The target is a BMC domain-containing protein from bacteria, a member of the family known for building the shells of bacterial microcompartments.

Target sequence: MSESYTAVGMVEFNSIAAGIDAADQMVKTAQVDPLFFKTICPGKFVAAVTGDVAAVSASVNAGRETHADALVDWFIIPNIHRDVIGALAGATGITERGALGIIETFSAASIVVASDAAVKAADVQLLDVRVALGLGGKGYALMTGDVAAVNAAVEAGSTAAAESGLLVSKVVIPSPAETVFEQIA

Its site combines a stretch of β-strand with nearby loops and helices that offer hydrophobic side chains, backbone hydrogen bonds and a few charges. The binder is a 67-residue helical minibinder.

Starting sequence: SNTSPVYNPEYHAALQLMVDFYFKLKAEGKTVEEARAEFEKLIDENPGYNREYLEEFAEYLLAELAQ

At the start, the binder's N-terminal loop runs along the target strand from V72 to I77. Helices 1 and 3 both meet target F106, with helix 1 also reaching target L166 and helix 3 forming salt bridges to target K44 and K138. All structures and changes in binding described here come from computation rather than measurement. Each design makes one substitution in the current lead, the best binder so far, which is initially the starting sequence.

## Design 1: P5G

What happens when P5, in the binder's N-terminal loop, becomes glycine?

Prediction: P5G gives a far poorer predicted binder. Proline rests against target I77, whereas the glycine variant has no reliable placement on the target. Glycine removes the nonpolar ring and frees a backbone that proline restrains, and either effect could contribute.

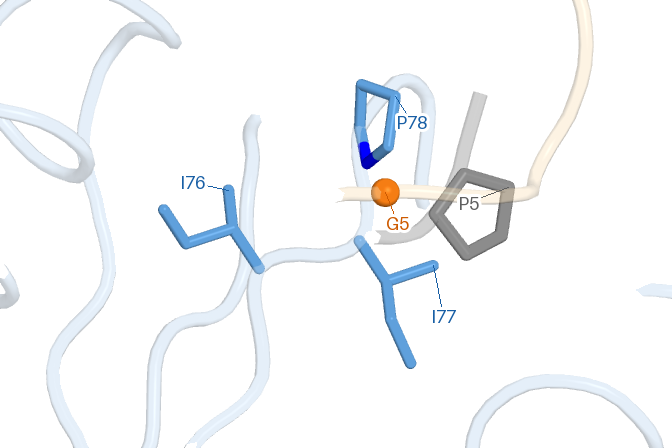
P5G beside target I76, I77 and P78, with the old side chain in gray, the new residue in orange and target residues in blue. Only one of the repeated predictions is pictured each time, with dashes for its possible hydrogen bonds; the text follows the consensus of the predictions, so the two can differ.

## Design 2: H12F

How does phenylalanine fare in place of H12 in helix 1?

Prediction: H12F is predicted to impair binding severely. Histidine only grazes target L166, yet with phenylalanine the modelled complex becomes uncertain. So slight a contact does not explain so large a loss.

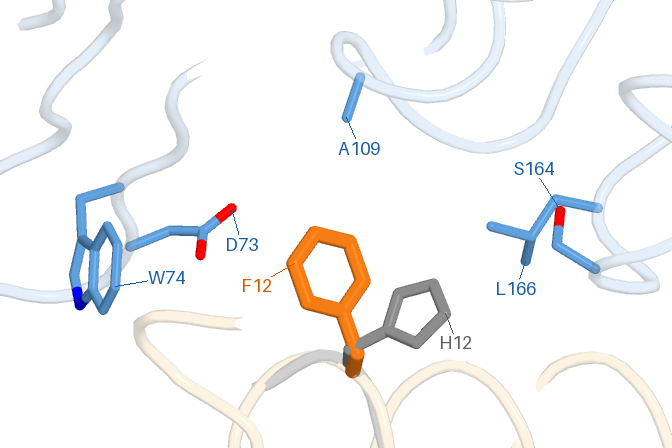
H12F superimposed on the current lead, near target D73, W74 and L166.

## Design 3: Q16D

What follows from putting aspartate at Q16 in helix 1?

Prediction: Q16D makes a much poorer predicted binder. Glutamine forms a hydrogen bond to the backbone of target S164, and no convincing complex emerges with aspartate. Shorter, charged and lacking an amide donor, aspartate is probably unable to reproduce that bond.

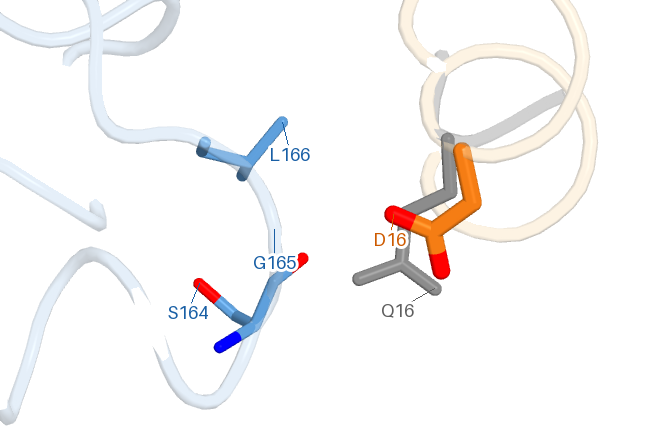
Q16D overlaid on the current lead, with target S164, G165 and L166.

## Design 4: L61M

L61 sits in the binder's helix 3. What does methionine do there?

Prediction: L61M is predicted to impair binding greatly. Leucine lies against target F106, but the methionine variant cannot be placed with confidence. Both side chains are hydrophobic, so leucine's branched shape and lower flexibility may be what suits this aromatic ring.

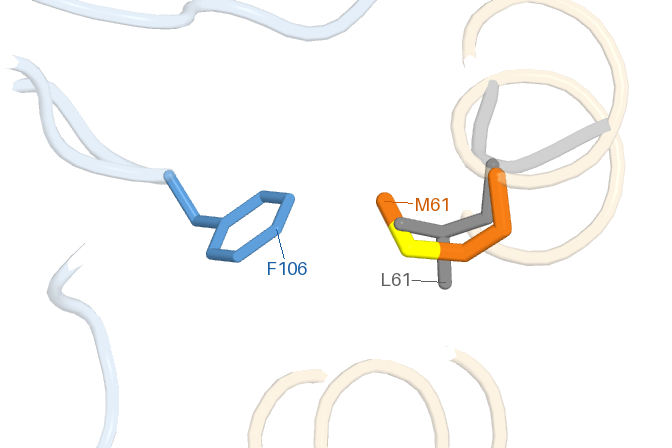
L61M superimposed on the current lead beside target F106.

## Design 5: N2Y

What is the effect of tyrosine at N2, near the binder's N-terminus?

Prediction: With N2Y, the design is a far poorer predicted binder. Asparagine makes only glancing contact with target P78, and the variant has no well-defined bound position. Tyrosine is considerably bulkier, but the contacts leave the cause unclear.

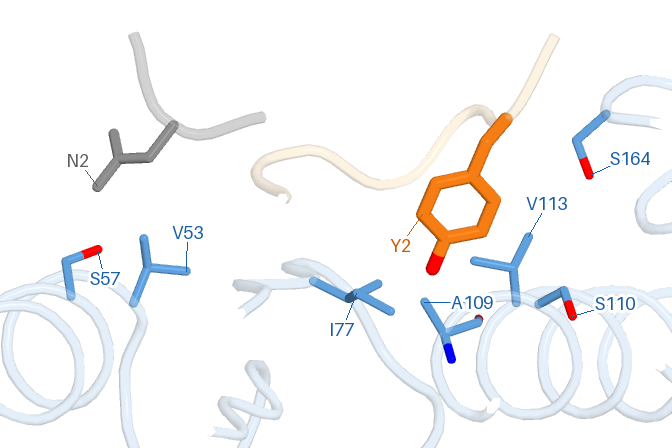
N2Y overlaid on the current lead, with target residues including I77, A109 and V113.

## Design 6: Y60N

How does the binder respond when Y60 in helix 3 becomes asparagine?

Prediction: Y60N is predicted to impair binding. Tyrosine nestles among target F106, L135, G136 and K138 and hydrogen-bonds to the F106 backbone. With asparagine the binder shifts, and N60 instead touches target A91 and hydrogen-bonds to the backbones of A91 and T92. Binder P5 also loses its packing against target I77, as does binder E64 against target K138. The large ring probably helps hold the whole binder in place.

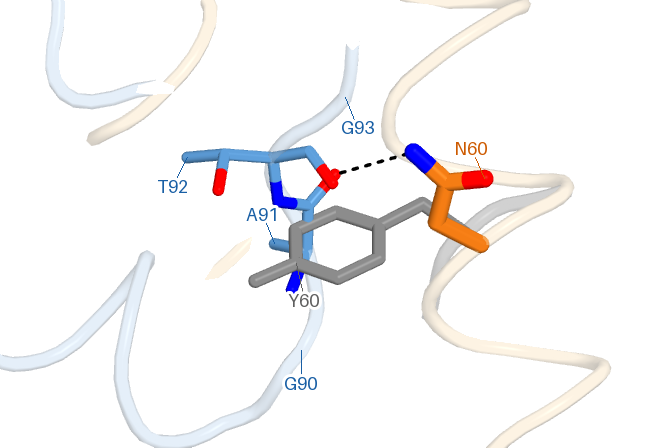
Y60N with the two binders superimposed, near target G90, A91, T92 and G93.

## Design 7: Y22E

What does glutamate do in place of Y22 in helix 1?

Prediction: Y22E yields a much poorer predicted binder. Tyrosine leans on target F106, and with glutamate no dependable binding arrangement appears. A carboxylate is costly to remove from water, which likely makes it a poor partner for a phenyl ring.

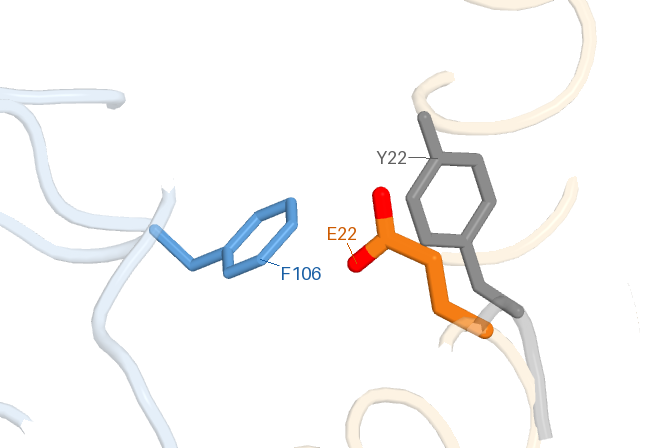
Y22E overlaid on the current lead beside target F106.

## Design 8: Y22M

And if the binder's Y22 becomes methionine?

Prediction: Y22M, too, is predicted to impair binding sharply. The tyrosine contact with target F106 gives way to an uncertain complex. Since a nonpolar replacement fares badly along with a charged one, the position seems to need something particular to tyrosine, perhaps its broad, flat ring.

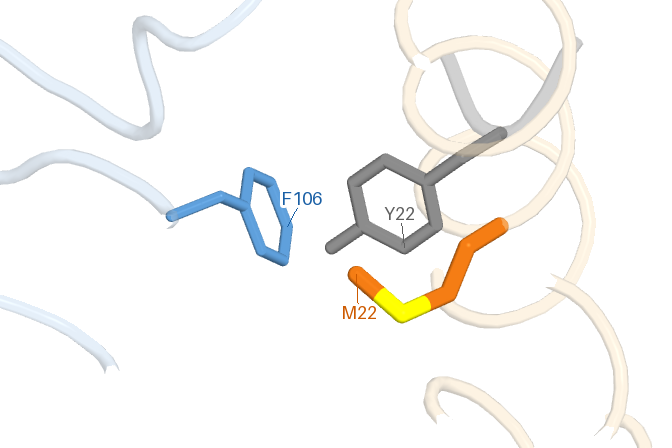
Y22M next to target F106.

## Design 9: E64Q

What comes of exchanging E64 in helix 3 for its neutral counterpart, glutamine?

Prediction: E64Q produces a far poorer predicted binder. Glutamate lies against target K138 and forms a salt bridge with it, while also sitting near the like charge of target E104. The variant docks differently, with Q64 touching target D52 and A54 and hydrogen-bonding to D52 and the backbones of V53 and A54. The attraction to K138 appears to outweigh any repulsion from E104.

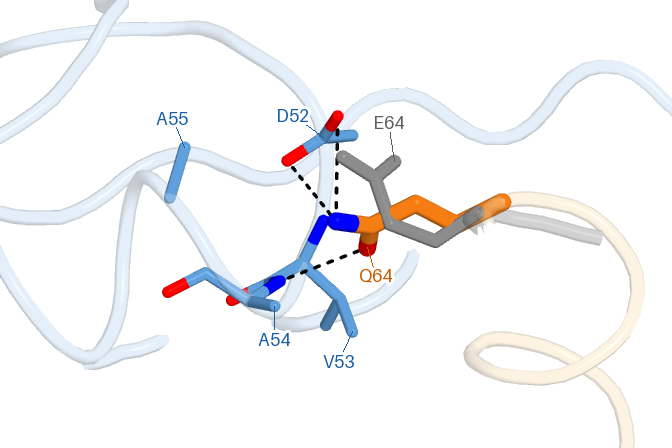
E64Q with the two binders overlaid, near target D52, V53, A54 and A55.

## Design 10: L61A

How does alanine compare with L61 in helix 3?

Prediction: L61A is predicted to impair binding heavily. Leucine reaches target F106, whereas the alanine variant finds no trustworthy position. A methyl group is probably too short to fill the space. Together with L61M, this suggests that both size and shape matter here.

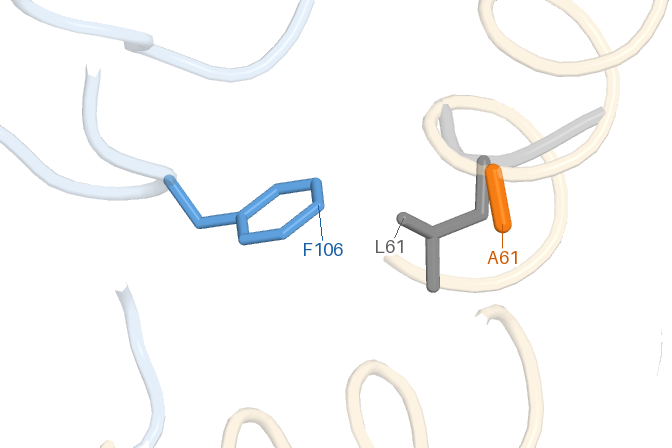
L61A superimposed on the current lead next to target F106.

## Design 11: V6L

What happens when V6 in the binder's N-terminal loop grows to leucine?

Prediction: The V6L design is a much poorer predicted binder. Valine touches target W74 while its backbone hydrogen-bonds to that of target I76. With leucine, the binder's placement is unresolved. Valine's β-branching favors an extended backbone, so leucine may support this pairing less well, or fit less neatly beside W74.

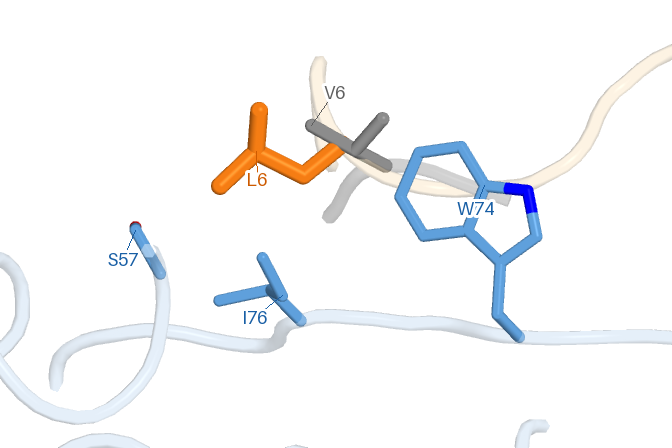
V6L with target S57, W74 and I76.

## Design 12: N8F

What does phenylalanine do at N8, in the same binder loop?

Prediction: N8F is predicted to impair binding greatly. Asparagine hydrogen-bonds to the backbone of target V72, lies against D73 and W74, and pairs its own backbone with that of W74. The variant sits differently, leaving F8 without a consistent target partner. The small amide likely helps align the loop with the strand through a bond that a phenyl ring cannot make.

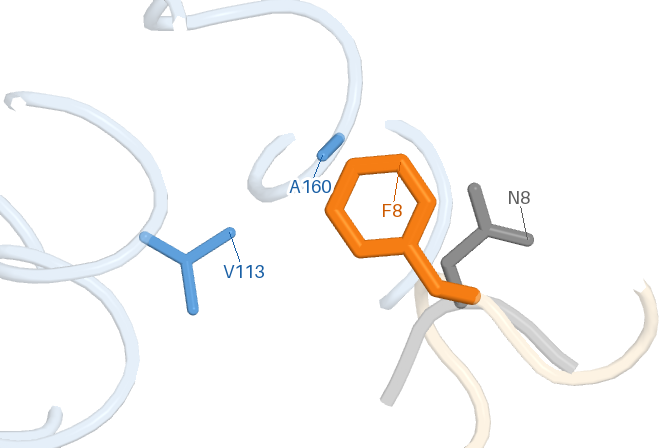
N8F with the two binders superimposed, showing target V113 and A160.

## Design 13: Y60F

What results when Y60 in helix 3 becomes phenylalanine?

Prediction: Y60F gives a better predicted binder. The hydrogen bond to the target F106 backbone and the contact with L135 disappear, but the ring still fits against F106, G136 and K138. Set beside Y60N, this suggests that the ring is the valuable part, and that the hydroxyl's bond may not repay the cost of burying a polar group. This design becomes the current lead.

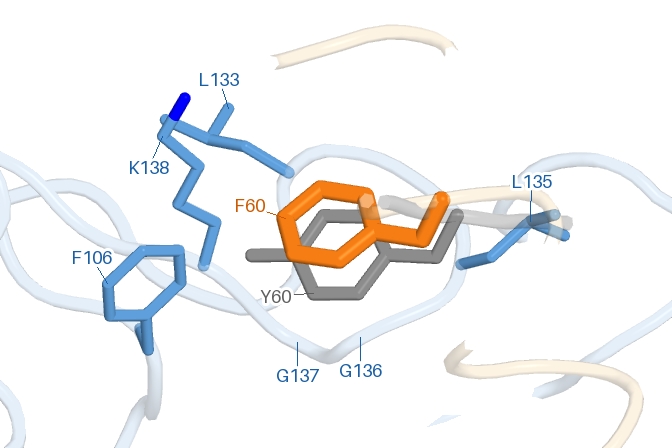
Y60F among target F106, L133, L135, G136, G137 and K138.

## Design 14: Y11W

With Y60F in place, how does tryptophan fare at Y11 in helix 1?

Prediction: Y11W is predicted to impair binding severely. In the current lead, tyrosine rests on target V72 and D73 and hydrogen-bonds to the G136 backbone. The variant has no reliable bound arrangement. Tryptophan lacks the hydroxyl and may be too wide for this space between strand and loop.

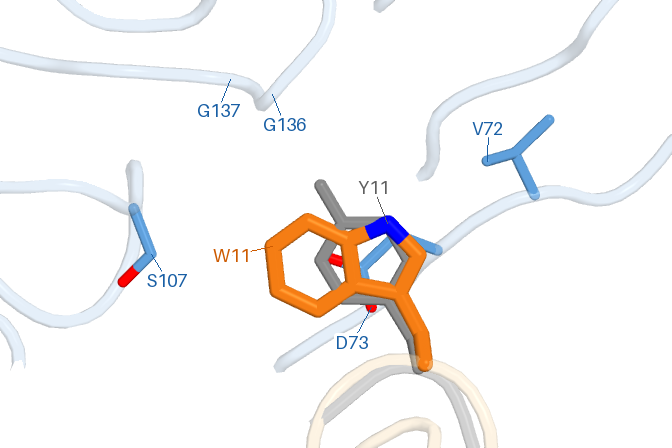
Y11W overlaid on the current lead, near target V72, D73 and G136.

## Design 15: Y7Q

What is the effect of glutamine at Y7 in the binder's N-terminal loop?

Prediction: Y7Q is predicted to improve binding. Tyrosine touches target F75 and A109, while glutamine keeps only F75. Elsewhere, binder S1 gains a contact with target N79, binder N2 forms a backbone hydrogen bond to that same residue, and binder P5 reaches target V113. The slimmer side chain may let the loop settle more closely along the target. Y7Q joins Y60F in the current lead.

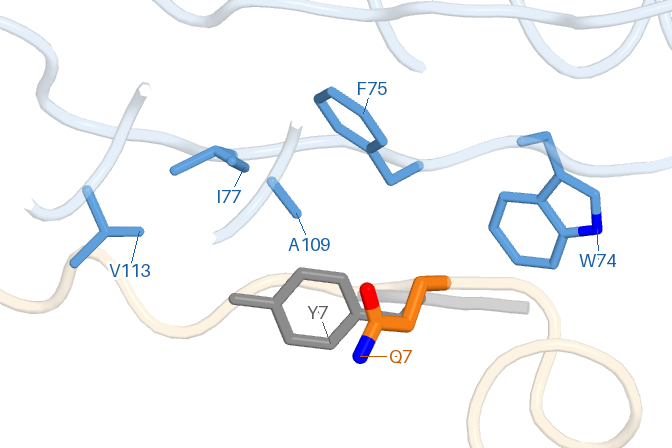
Y7Q with target W74, F75, I77, A109 and V113.

## Design 16: H12M

What happens when methionine replaces H12 in helix 1?

Prediction: H12M makes a far poorer predicted binder. Histidine again just brushes target L166, and the variant cannot be positioned with any certainty. As with H12F, the contacts offer little explanation, though both results hint that histidine's polarity or shape matters.

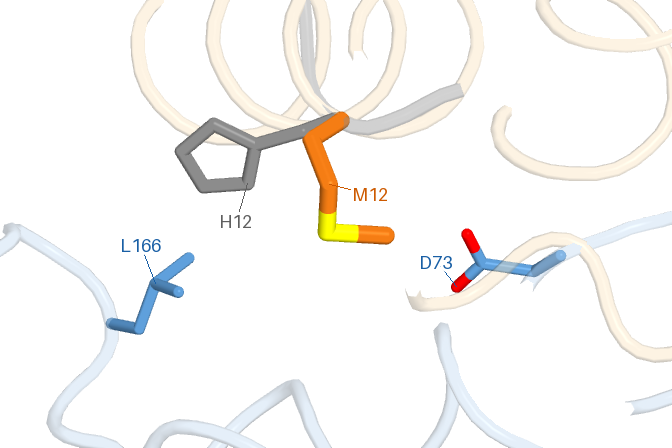
H12M superimposed on the current lead, with target D73 and L166.

## What the target favors

The best design carries Y7Q and Y60F. It is a far better predicted binder than the start, and its interface is modelled with confidence.

Final sequence: SNTSPVQNPEYHAALQLMVDFYFKLKAEGKTVEEARAEFEKLIDENPGYNREYLEEFAEFLLAELAQ

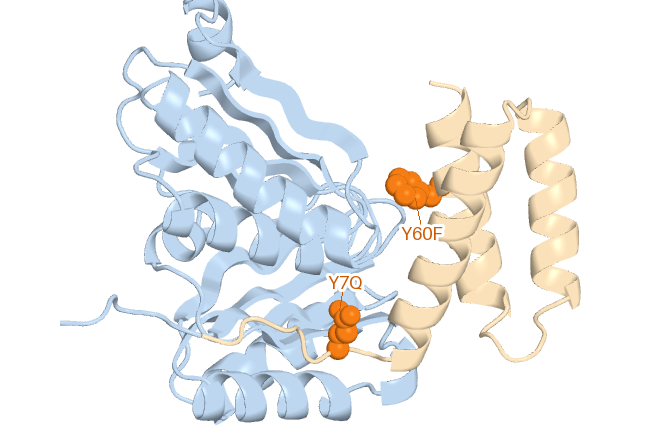
The whole final complex, with the target in pale blue, the binder in pale orange and the Y7Q and Y60F side chains as orange spheres.

Along the target strand, the predictions favor a closely fitting binder loop: proline at 5 against target I77 and V113, valine at 6 and asparagine at 8 for backbone pairing, and glutamine rather than tyrosine at 7. In helix 1, they favor keeping Y11 beside target V72 and D73, the Q16 amide at the target S164 backbone, and H12, whose role is unexplained.

Around target F106, the modelled interface gathers the binder's V19, Y22, F23, F60 and L61. Among the residues tried, the preferences are tyrosine at 22, phenylalanine at 60 and leucine at 61. Binder E64 pairs with target K138, and binder E56, which is untested, pairs with target K44.

The predictions argue against removing the rings at binder positions 5, 22 and 60, shortening 16 or 61, neutralizing 64, enlarging 2, 6, 8 or 11, and making 12 hydrophobic. They favor side chains that match the local shape, since even conservative exchanges such as V6L and L61M carry a large predicted cost.